The site on ribosome-binding factor A from Desulfatibacillum posed a problem of mixed chemistry. Aromatic side chains lay among acidic residues, polar helical surface and exposed backbone, so a binder had to cover greasy patches without leaving nearby polar groups short of partners.

Target sequence: MKSIGRQDRVAGRIQQELSALIQKRINDPRLEWATITGVKMTKDLKIARVYYCVFGEEEKKIKVGEAFQQAHGFIKRELAKKLGLRYMPELEFFFDESFDYGRKIESILREIGPLDSPEEPEE

Starting design, a 76-residue minibinder: QSARELLIEINRAATRIEKGDVSAIRELQRLVRKLQRLVEEEEEMELSYEERREVFVAKQFIMKGRKMVKEALAAQ

Computed backbone of the complex, before any changes:
Amino acid sequence: MKSIGRQDRVAGRIQQELSALIQKRINDPRLEWATITGVKMTKDLKIARVYYCVFGEEEKKIKVGEAFQQAHGFIKRELAKKLGLRYMPELEFFFDESFDYGRKIESILREIGPLDSPEEPEE
Amino acid sequence: QSARELLIEINRAATRIEKGDVSAIRELQRLVRKLQRLVEEEEEMELSYEERREVFVAKQFIMKGRKMVKEALAAQ
Repeated sequence: MKSIGRQDRVAGRIQQELSALIQKRINDPRLEWATITGVKMTKDLKIARVYYCVFGEEEKKIKVGEAFQQAHGFIKRELAKKLGLRYMPELEFFFDESFDYGRKIESILREIGPLDSPEEPEE
Repeated sequence: QSARELLIEINRAATRIEKGDVSAIRELQRLVRKLQRLVEEEEEMELSYEERREVFVAKQFIMKGRKMVKEALAAQ
């Protein structure tokens, strides 16, 4: 299989193992409500861009971001053990800003309909 | 009715609970049950790589939604 397939497989493994690590091994209340929504690898597999959202109030995103940075070394070490990669990629954490309304502006514009009640345009 | 729209509704209900809206507890419960049924139906099918990742996120929302409901009910 090609390098594209490897990038996707590694990204999926990181997402799964990181999510489990947050739930089981990190006792940080700031991360309790964080969800890993996706991981994207660079083509050379040296950087993993980790996207997250927060369950509940969006204002928590700053504290969650700080918690990821403070736990960065621990996360990297634990993932390296679980994944068995020759070189562990650098982890970069980003808030997933597209999560609130689906993937694209187009879906918001098309979702103005009677069955799904948008919060604002009732009339 | 897409799974992503359901995740958005769940997050809105969760935010309402955090701001003290007690009526949102039942709404979050209902939405989580709906998402759980959708995930169970999806898992009986052959899923693409992207679909498996979306199911994974949905399972996280189910778990966190159940936790928030449990904690909110206990606080009453």

The binder faced the target with helices 1 and 3. In each trial, a script made substitutions in the best design so far, called the template, and the variant was compared with it. All structures and binding effects here, however reasonable they look, were computed and not measured.

## Trial 1: two basic residues on helix 3

R53Q+K64L was predicted to be advantageous and became the template. Binder R53 had only grazed the target, whereas Q53 hydrogen-bonded to target Q15. Binder L64 gave up the lysine's hydrogen bond to the backbone of target A34 but still packed against W33 and F55. A hydrocarbon side chain plausibly suited those rings better than a charged one, though either substitution could have supplied the gain.

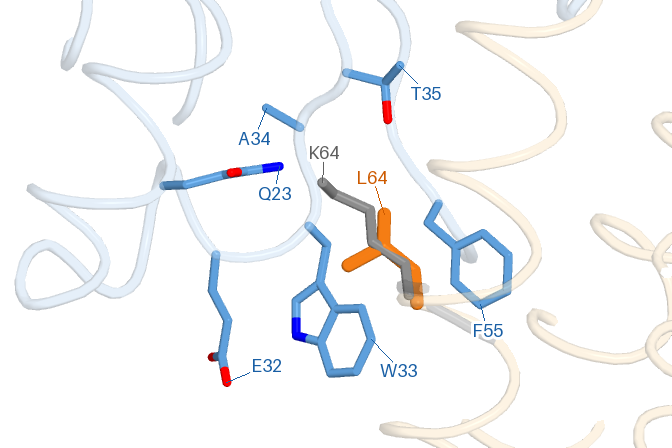
Binder K64L near target W33, A34 and F55, with the old side chain gray, the new one orange and target residues blue. Throughout, dashed lines are the polar contacts of just the one model drawn; the text follows the consensus of the predictions, so the two can differ.

## Trial 2: glutamines on helix 1

I8Q+N11Q was predicted to be tolerated, without benefit, so the template stayed. Binder position 8, previously without a steady contact, now hydrogen-bonded to the backbone of target S98 and rested against Y101. Binder Q11 kept the bond to the target's G56 backbone and added one to V54. These bonds may simply have replaced equally good ones with water.

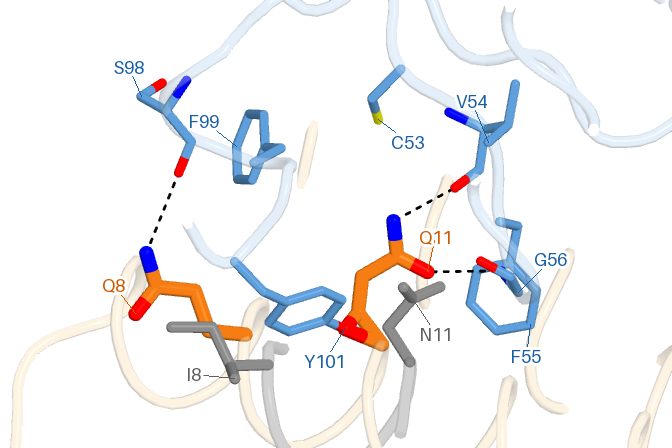
Binder N11Q and I8Q near target V54, G56, S98 and Y101.

## Trial 3: the end of helix 3

The K67I+E71D variant was predicted to bind more weakly and was dropped. Binder K67 had lain against target W33 and formed a salt bridge with E32; isoleucine preserved only the tryptophan contact. Binder D71, like the glutamate before it, left a negative charge near target E32, perhaps more costly without the lysine to offset it.

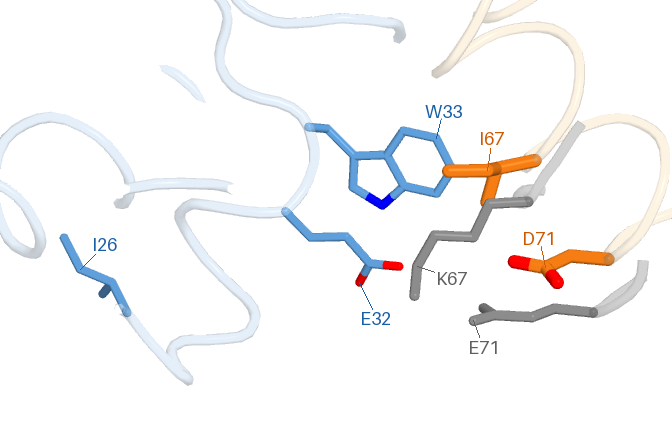
Binder K67I and E71D near target E32 and W33.

## Trial 4: positions 18 and 67

E18Y+K67I was predicted to be harmful and was not kept. Binder E18 had sat near the like charge of target E57, but had also bonded to its backbone and paired with target K60. Tyrosine merely packed on E57, while binder I67 again lacked the bridge to target E32. The pose shifted, and binder T15 and K19 no longer packed on E57. Losing both salt bridges was a plausible cause.

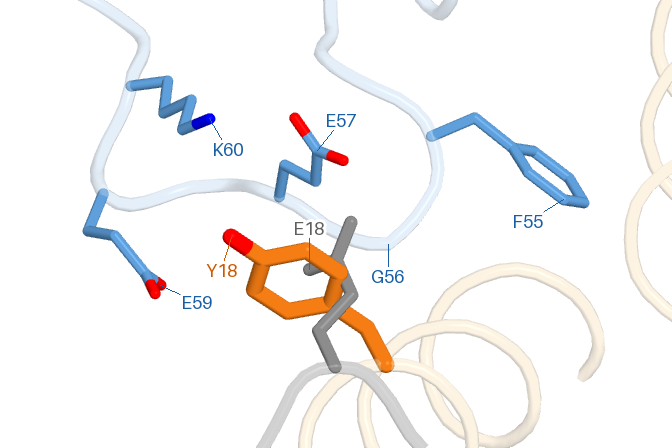
Binder E18Y near target G56, E57 and K60.

## Trial 5: positions 15 and 67

T15I+K67Q was predicted to be severely damaging, and the template stood. Binder T15 had hydrogen-bonded to the backbone of target G56; isoleucine, lacking a hydroxyl, just packed against G56 and E57. Binder Q67 retained the contact with target W33 but traded the E32 salt bridge for a hydrogen bond. Both polar anchors probably suffered, though their shares could not be separated.

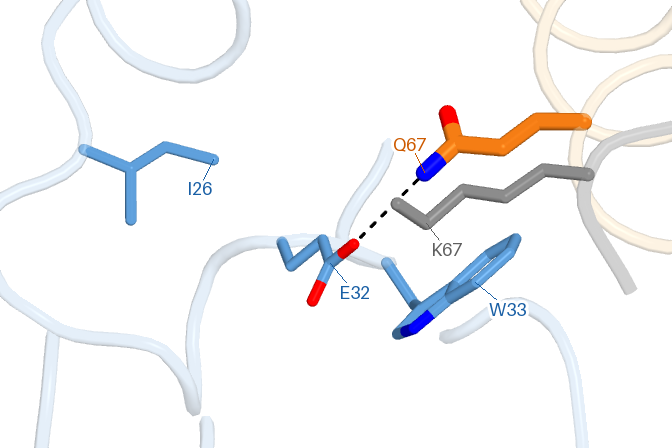
Binder K67Q near target E32 and W33.

## Trial 6: positions 7 and 49

L7A+Y49F was predicted to be harmless but no better, and was set aside. Even as alanine, binder position 7 touched target F99, and binder I8 now joined it there, possibly making up for the lost bulk. Binder Y49 had only brushed the target, whereas phenylalanine settled against target D8 and G12.

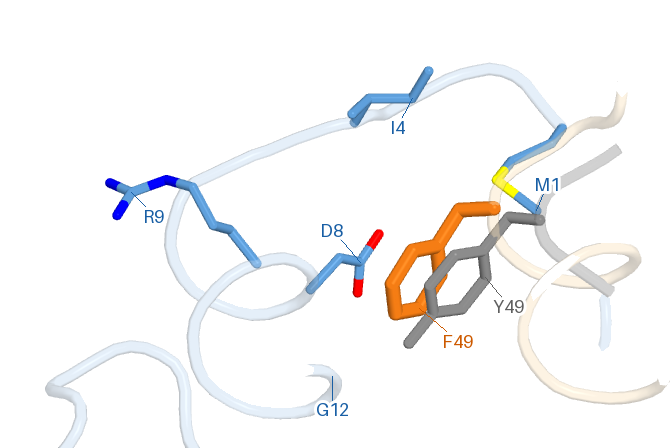
Binder Y49F near target D8 and G12.

## Trial 7: positions 18 and 61

With E18M+F61K, the binder was predicted to bind far more weakly, and the variant was discarded. No reliable pose emerged, so only the old contacts could be read. Binder F61 had packed against target C53, F55 and F99, a hydrophobic patch that would presumably accommodate lysine poorly. Methionine also lacked the carboxylate with which binder E18 had paired with target K60.

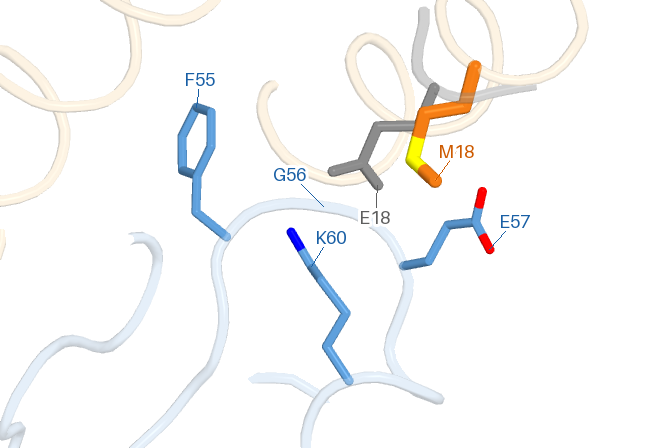
Binder E18M near target E57 and K60, with the variant laid onto the earlier design's pose.

## Trial 8: across from the target helix

Q53N+F56L was predicted to be tolerated, with no real change, and was not adopted. The shorter binder N53 touched target Q15 without hydrogen-bonding to it. Binder L56 lay against target Q15 and Q16, where phenylalanine had covered Q15 and S19. Binder Q60 switched its hydrogen bond from target Q23 to the I36 backbone, so losses and gains may have balanced.

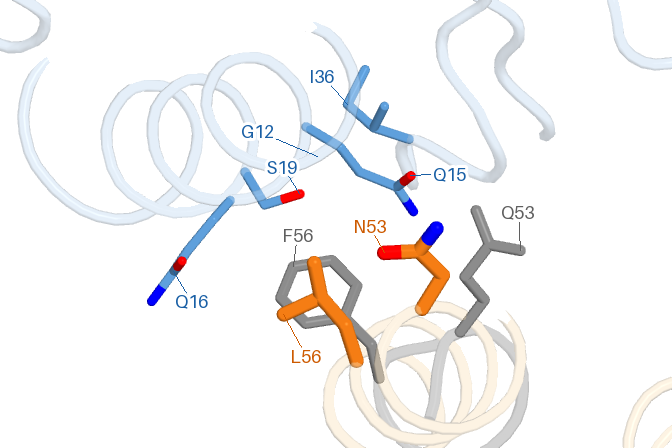
Binder F56L and Q53N near target Q15, Q16 and S19.

## Trial 9: positions 19 and 53

K19M+Q53E was predicted to be very harmful and went no further. Binder K19 had rested on target E57, which methionine hardly reached. Binder E53 lost the hydrogen bond to target Q15 and lay loosely near D8. Since asparagine had been tolerated without that bond, charge seemed the likelier explanation: both substitutions made the binder more negative beside acidic target residues.

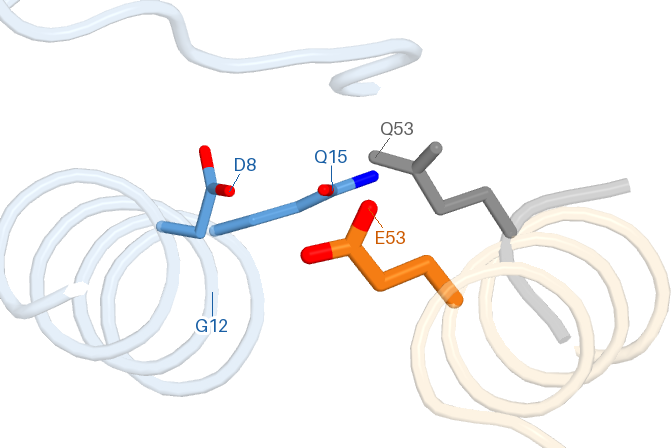
Binder Q53E near target D8, G12 and Q15.

## Trial 10: hydrophobic residues on helix 1

R4M+A14I was predicted to be strongly damaging and was rejected. The variant could not be placed on the target with any confidence. Binder R4 had hydrogen-bonded to the backbone of target S98, which methionine's side chain could not reproduce. Binder A14 had packed against target F55, where a branched isoleucine may have been too bulky.

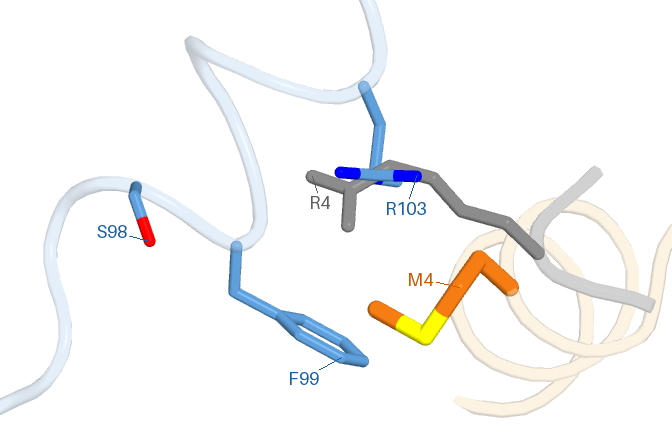
Binder R4M near target S98, F99 and R103.

## Trial 11: glutamines at positions 4 and 63

R4Q+M63Q was predicted to be harmless, though not helpful, leaving the template unchanged. Binder Q4 lost the bond to target S98 and found no steady partner. Binder Q63 hydrogen-bonded to target Q23, which methionine had only skimmed. Unless these effects cancelled, the arginine was dispensable, which cast more suspicion on A14I in the previous trial.

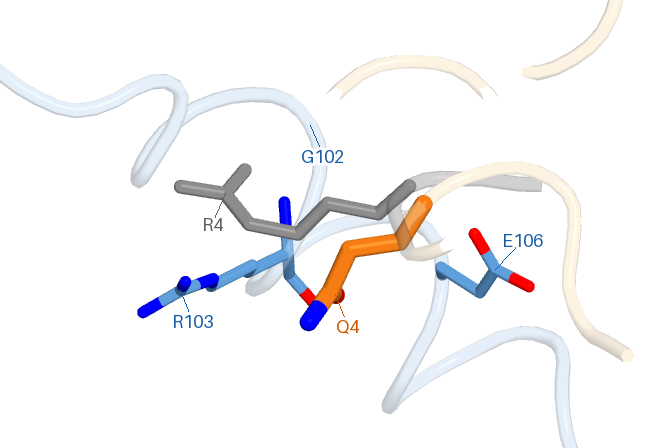
Binder R4Q near target G102, R103 and E106, with the old binder laid onto the new pose.

## Trial 12: positions 14 and 61

A14E+F61W was predicted to bind more weakly and was not retained. Binder E14 still touched target F55 and gained a salt bridge to K60. Binder W61 also kept F55, but exchanged target C53 and F99 for V54 and Y101. The pose moved, costing binder T15 its bond to target G56 and binder L7 its contact with F99. The larger side chains may have pushed the helices out of register.

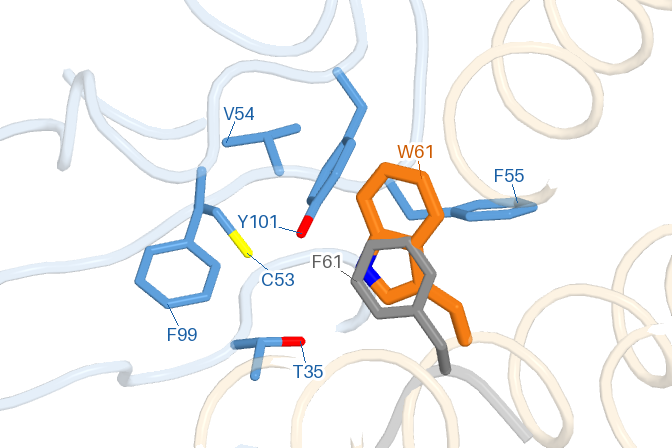
Binder F61W near target C53, V54, F55, F99 and Y101.

## Trial 13: positions 18 and 49

E18R+Y49F was predicted to be helpful and became the new template. Binder R18 gave up the pairing with target K60, but turned the repulsion from E57 into a salt bridge and reached W33. Binder F49 packed on target D8, and binder T15 gained a hydrogen bond to target E58. Because Y49F had brought no net gain alongside L7A, the charge reversal was the likelier contributor, although it was never tested alone.

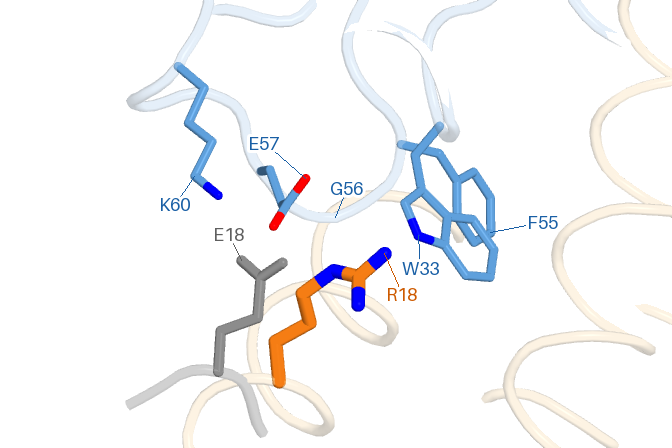
Binder E18R near target W33, E57 and K60.

## Trial 14: positions 15 and 18

T15A+R18Q was predicted to be damaging, so the template was kept. Binder A15 packed against target G56 and E57 but lost the threonine's hydrogen bonds to G56 and E58. Binder Q18 bonded to the backbone of target E57, without the arginine's salt bridge or W33 contact. Simple proximity to this loop was apparently no replacement for a hydroxyl and a complementary charge.

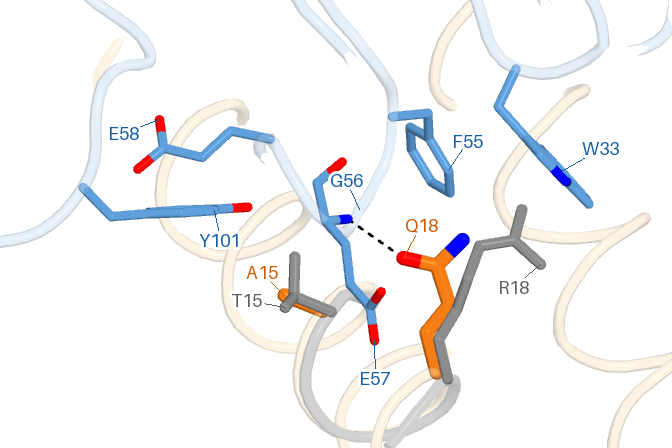
Binder R18Q and T15A near target W33, G56, E57 and E58.

## Trial 15: three positions on helix 3

F49L+R52L+F61R was predicted to bind much more weakly, yielded no trustworthy pose and was abandoned. Binder F49 and R52 had packed on target D8 and I4, respectively, and binder F61 on target T35, C53, F55 and F99. As with lysine earlier, a charge in that largely nonpolar patch was the main suspect, but the leucines could not be cleared.

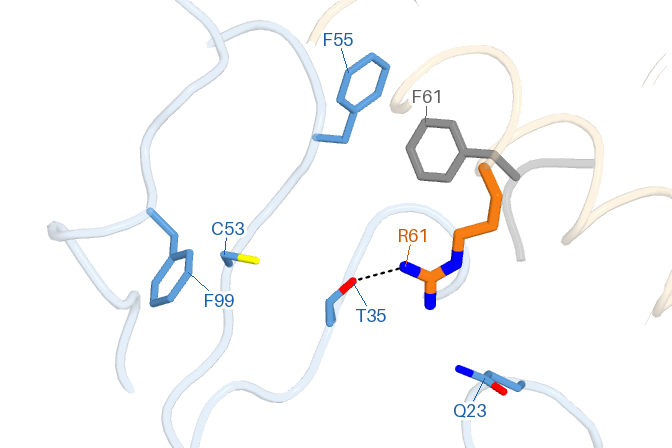
Binder F61R near target T35, C53, F55 and F99.

## Trial 16: early in helix 1

E5Q+I8D was predicted to be highly damaging and was not carried forward. Binder position 5 made no steady contact before or after, and aspartate lost the glancing contacts of binder I8 with target S98, F99 and K104. Elsewhere, binder N11 left target F99 and binder T15 lost its bond to E58. These changes hardly explained so large an effect, though the earlier tolerance of Q8 suggested that a short, charged side chain was the trouble.

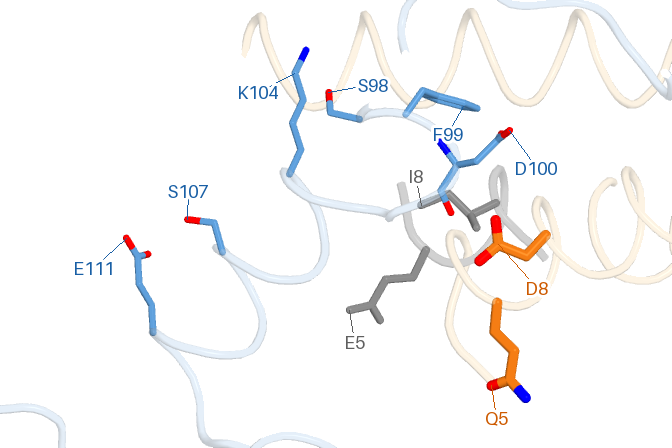
Binder I8D and E5Q near target S98, F99, D100 and K104.

## Trial 17: positions 15, 67 and 68

T15Y+K67L+M68W was predicted to be extremely harmful, and the template remained. Without a dependable pose, the cause was uncertain. The variant removed both the binder threonine that bonded to target G56 and the binder lysine that paired with target E32. Tryptophan may also have crowded target W33 and F55, against which the flexible binder M68 had fitted.

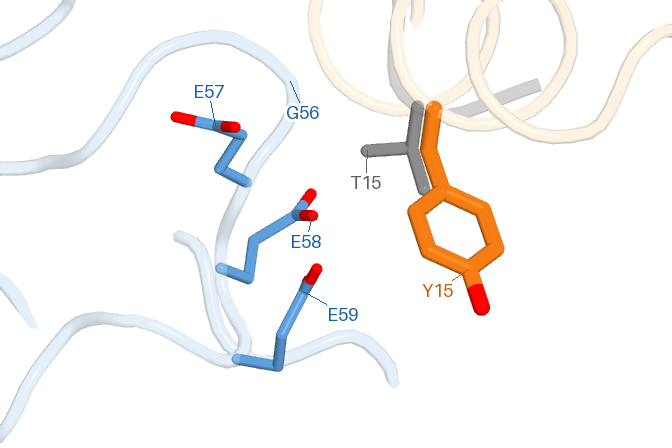
Binder T15Y near target G56, E57 and E58, with the variant laid onto the earlier design's pose.

## Trial 18: positions 7, 56 and 57

L7M+F56N+V57T was predicted to bind more tightly and took over as the template. Binder M7 packed on target F99, as leucine had. Binder N56 replaced an aromatic ring lying on polar residues with a hydrogen bond to target Q15. Binder T57 kept valine's packing on target T37, touched F99, and hydrogen-bonded to Q15 and the T37 backbone. Similar shape with an added hydroxyl plausibly suited this spot, but the gain belonged to the three substitutions together.

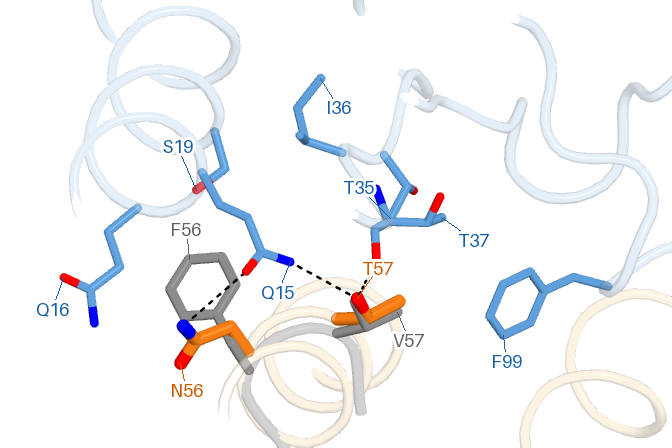
Binder V57T and F56N near target Q15, S19, T37 and F99.

## Trial 19: positions 18 and 64

R18A+L64F was predicted to be severely harmful and was not taken up. Binder A18 scarcely reached the target loop, losing the salt bridge to E57, the packing on W33 and the backbone bonds to F55 and G56. Binder F64 added target A34 and T35 to leucine's contacts, while binder R4 lost its hold on target S98 and F99. The extra packing either failed to compensate for the arginine or itself caused crowding.

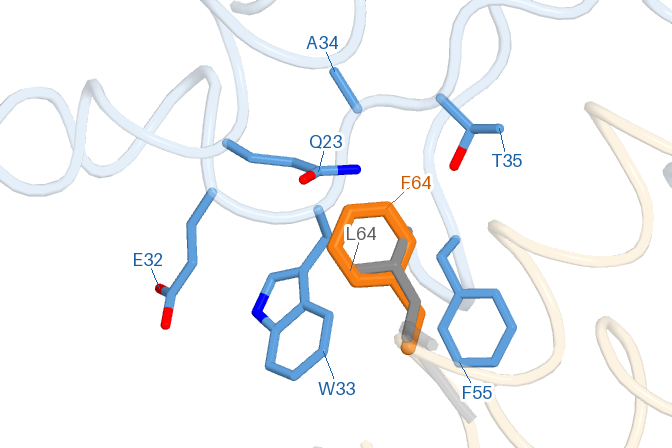
Binder L64F near target W33, A34, T35 and F55.

## The final design

The best design came from trial 18 and carried L7M+E18R+Y49F+R53Q+F56N+V57T+K64L. It had a confidently modelled interface and was predicted to bind far more tightly than the starting design.

Final sequence: QSARELMIEINRAATRIRKGDVSAIRELQRLVRKLQRLVEEEEEMELSFEERQEVNTAKQFIMLGRKMVKEALAAQ

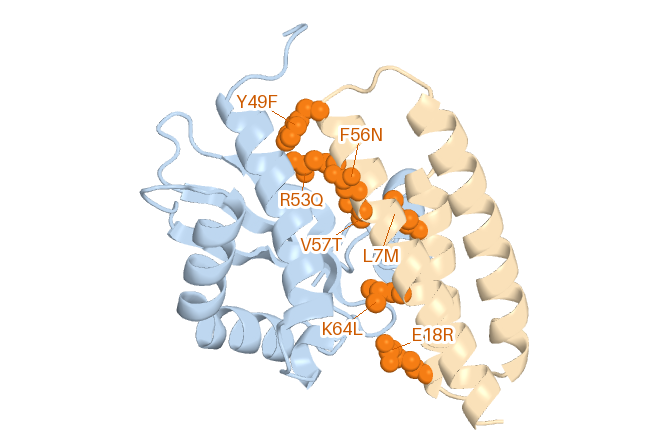
The whole final complex, with the target pale blue, the binder pale orange and side chains that differ from the start as orange spheres.

## What the target wanted

The predictions favored a closely fitted hydrophobic center. Binder I10, A14, F61, L64 and M68 surrounded target F55, the last two also covering W33, while binder M7, I8 and F61 met target F99. Within that center, they favored phenylalanine at 61, alanine at 14 and leucine at 64.

Around it, they favored matched polar groups: binder R18 and K67 opposite target E57 and E32, binder N11 and T15 bonding to the target's G56 backbone, and neutral binder Q53, N56 and T57 engaging target Q15 and the backbone of the neighboring strand. Binder positions 4, 7, 49 and 63 appeared more forgiving.

Since substitutions always came in groups, the warnings are inferences. The predictions argued against a charge at binder position 61, more bulk at 14 or 61, acids at 8 or 53, and giving up the threonine at 15 or the positive charges at 18 and 67.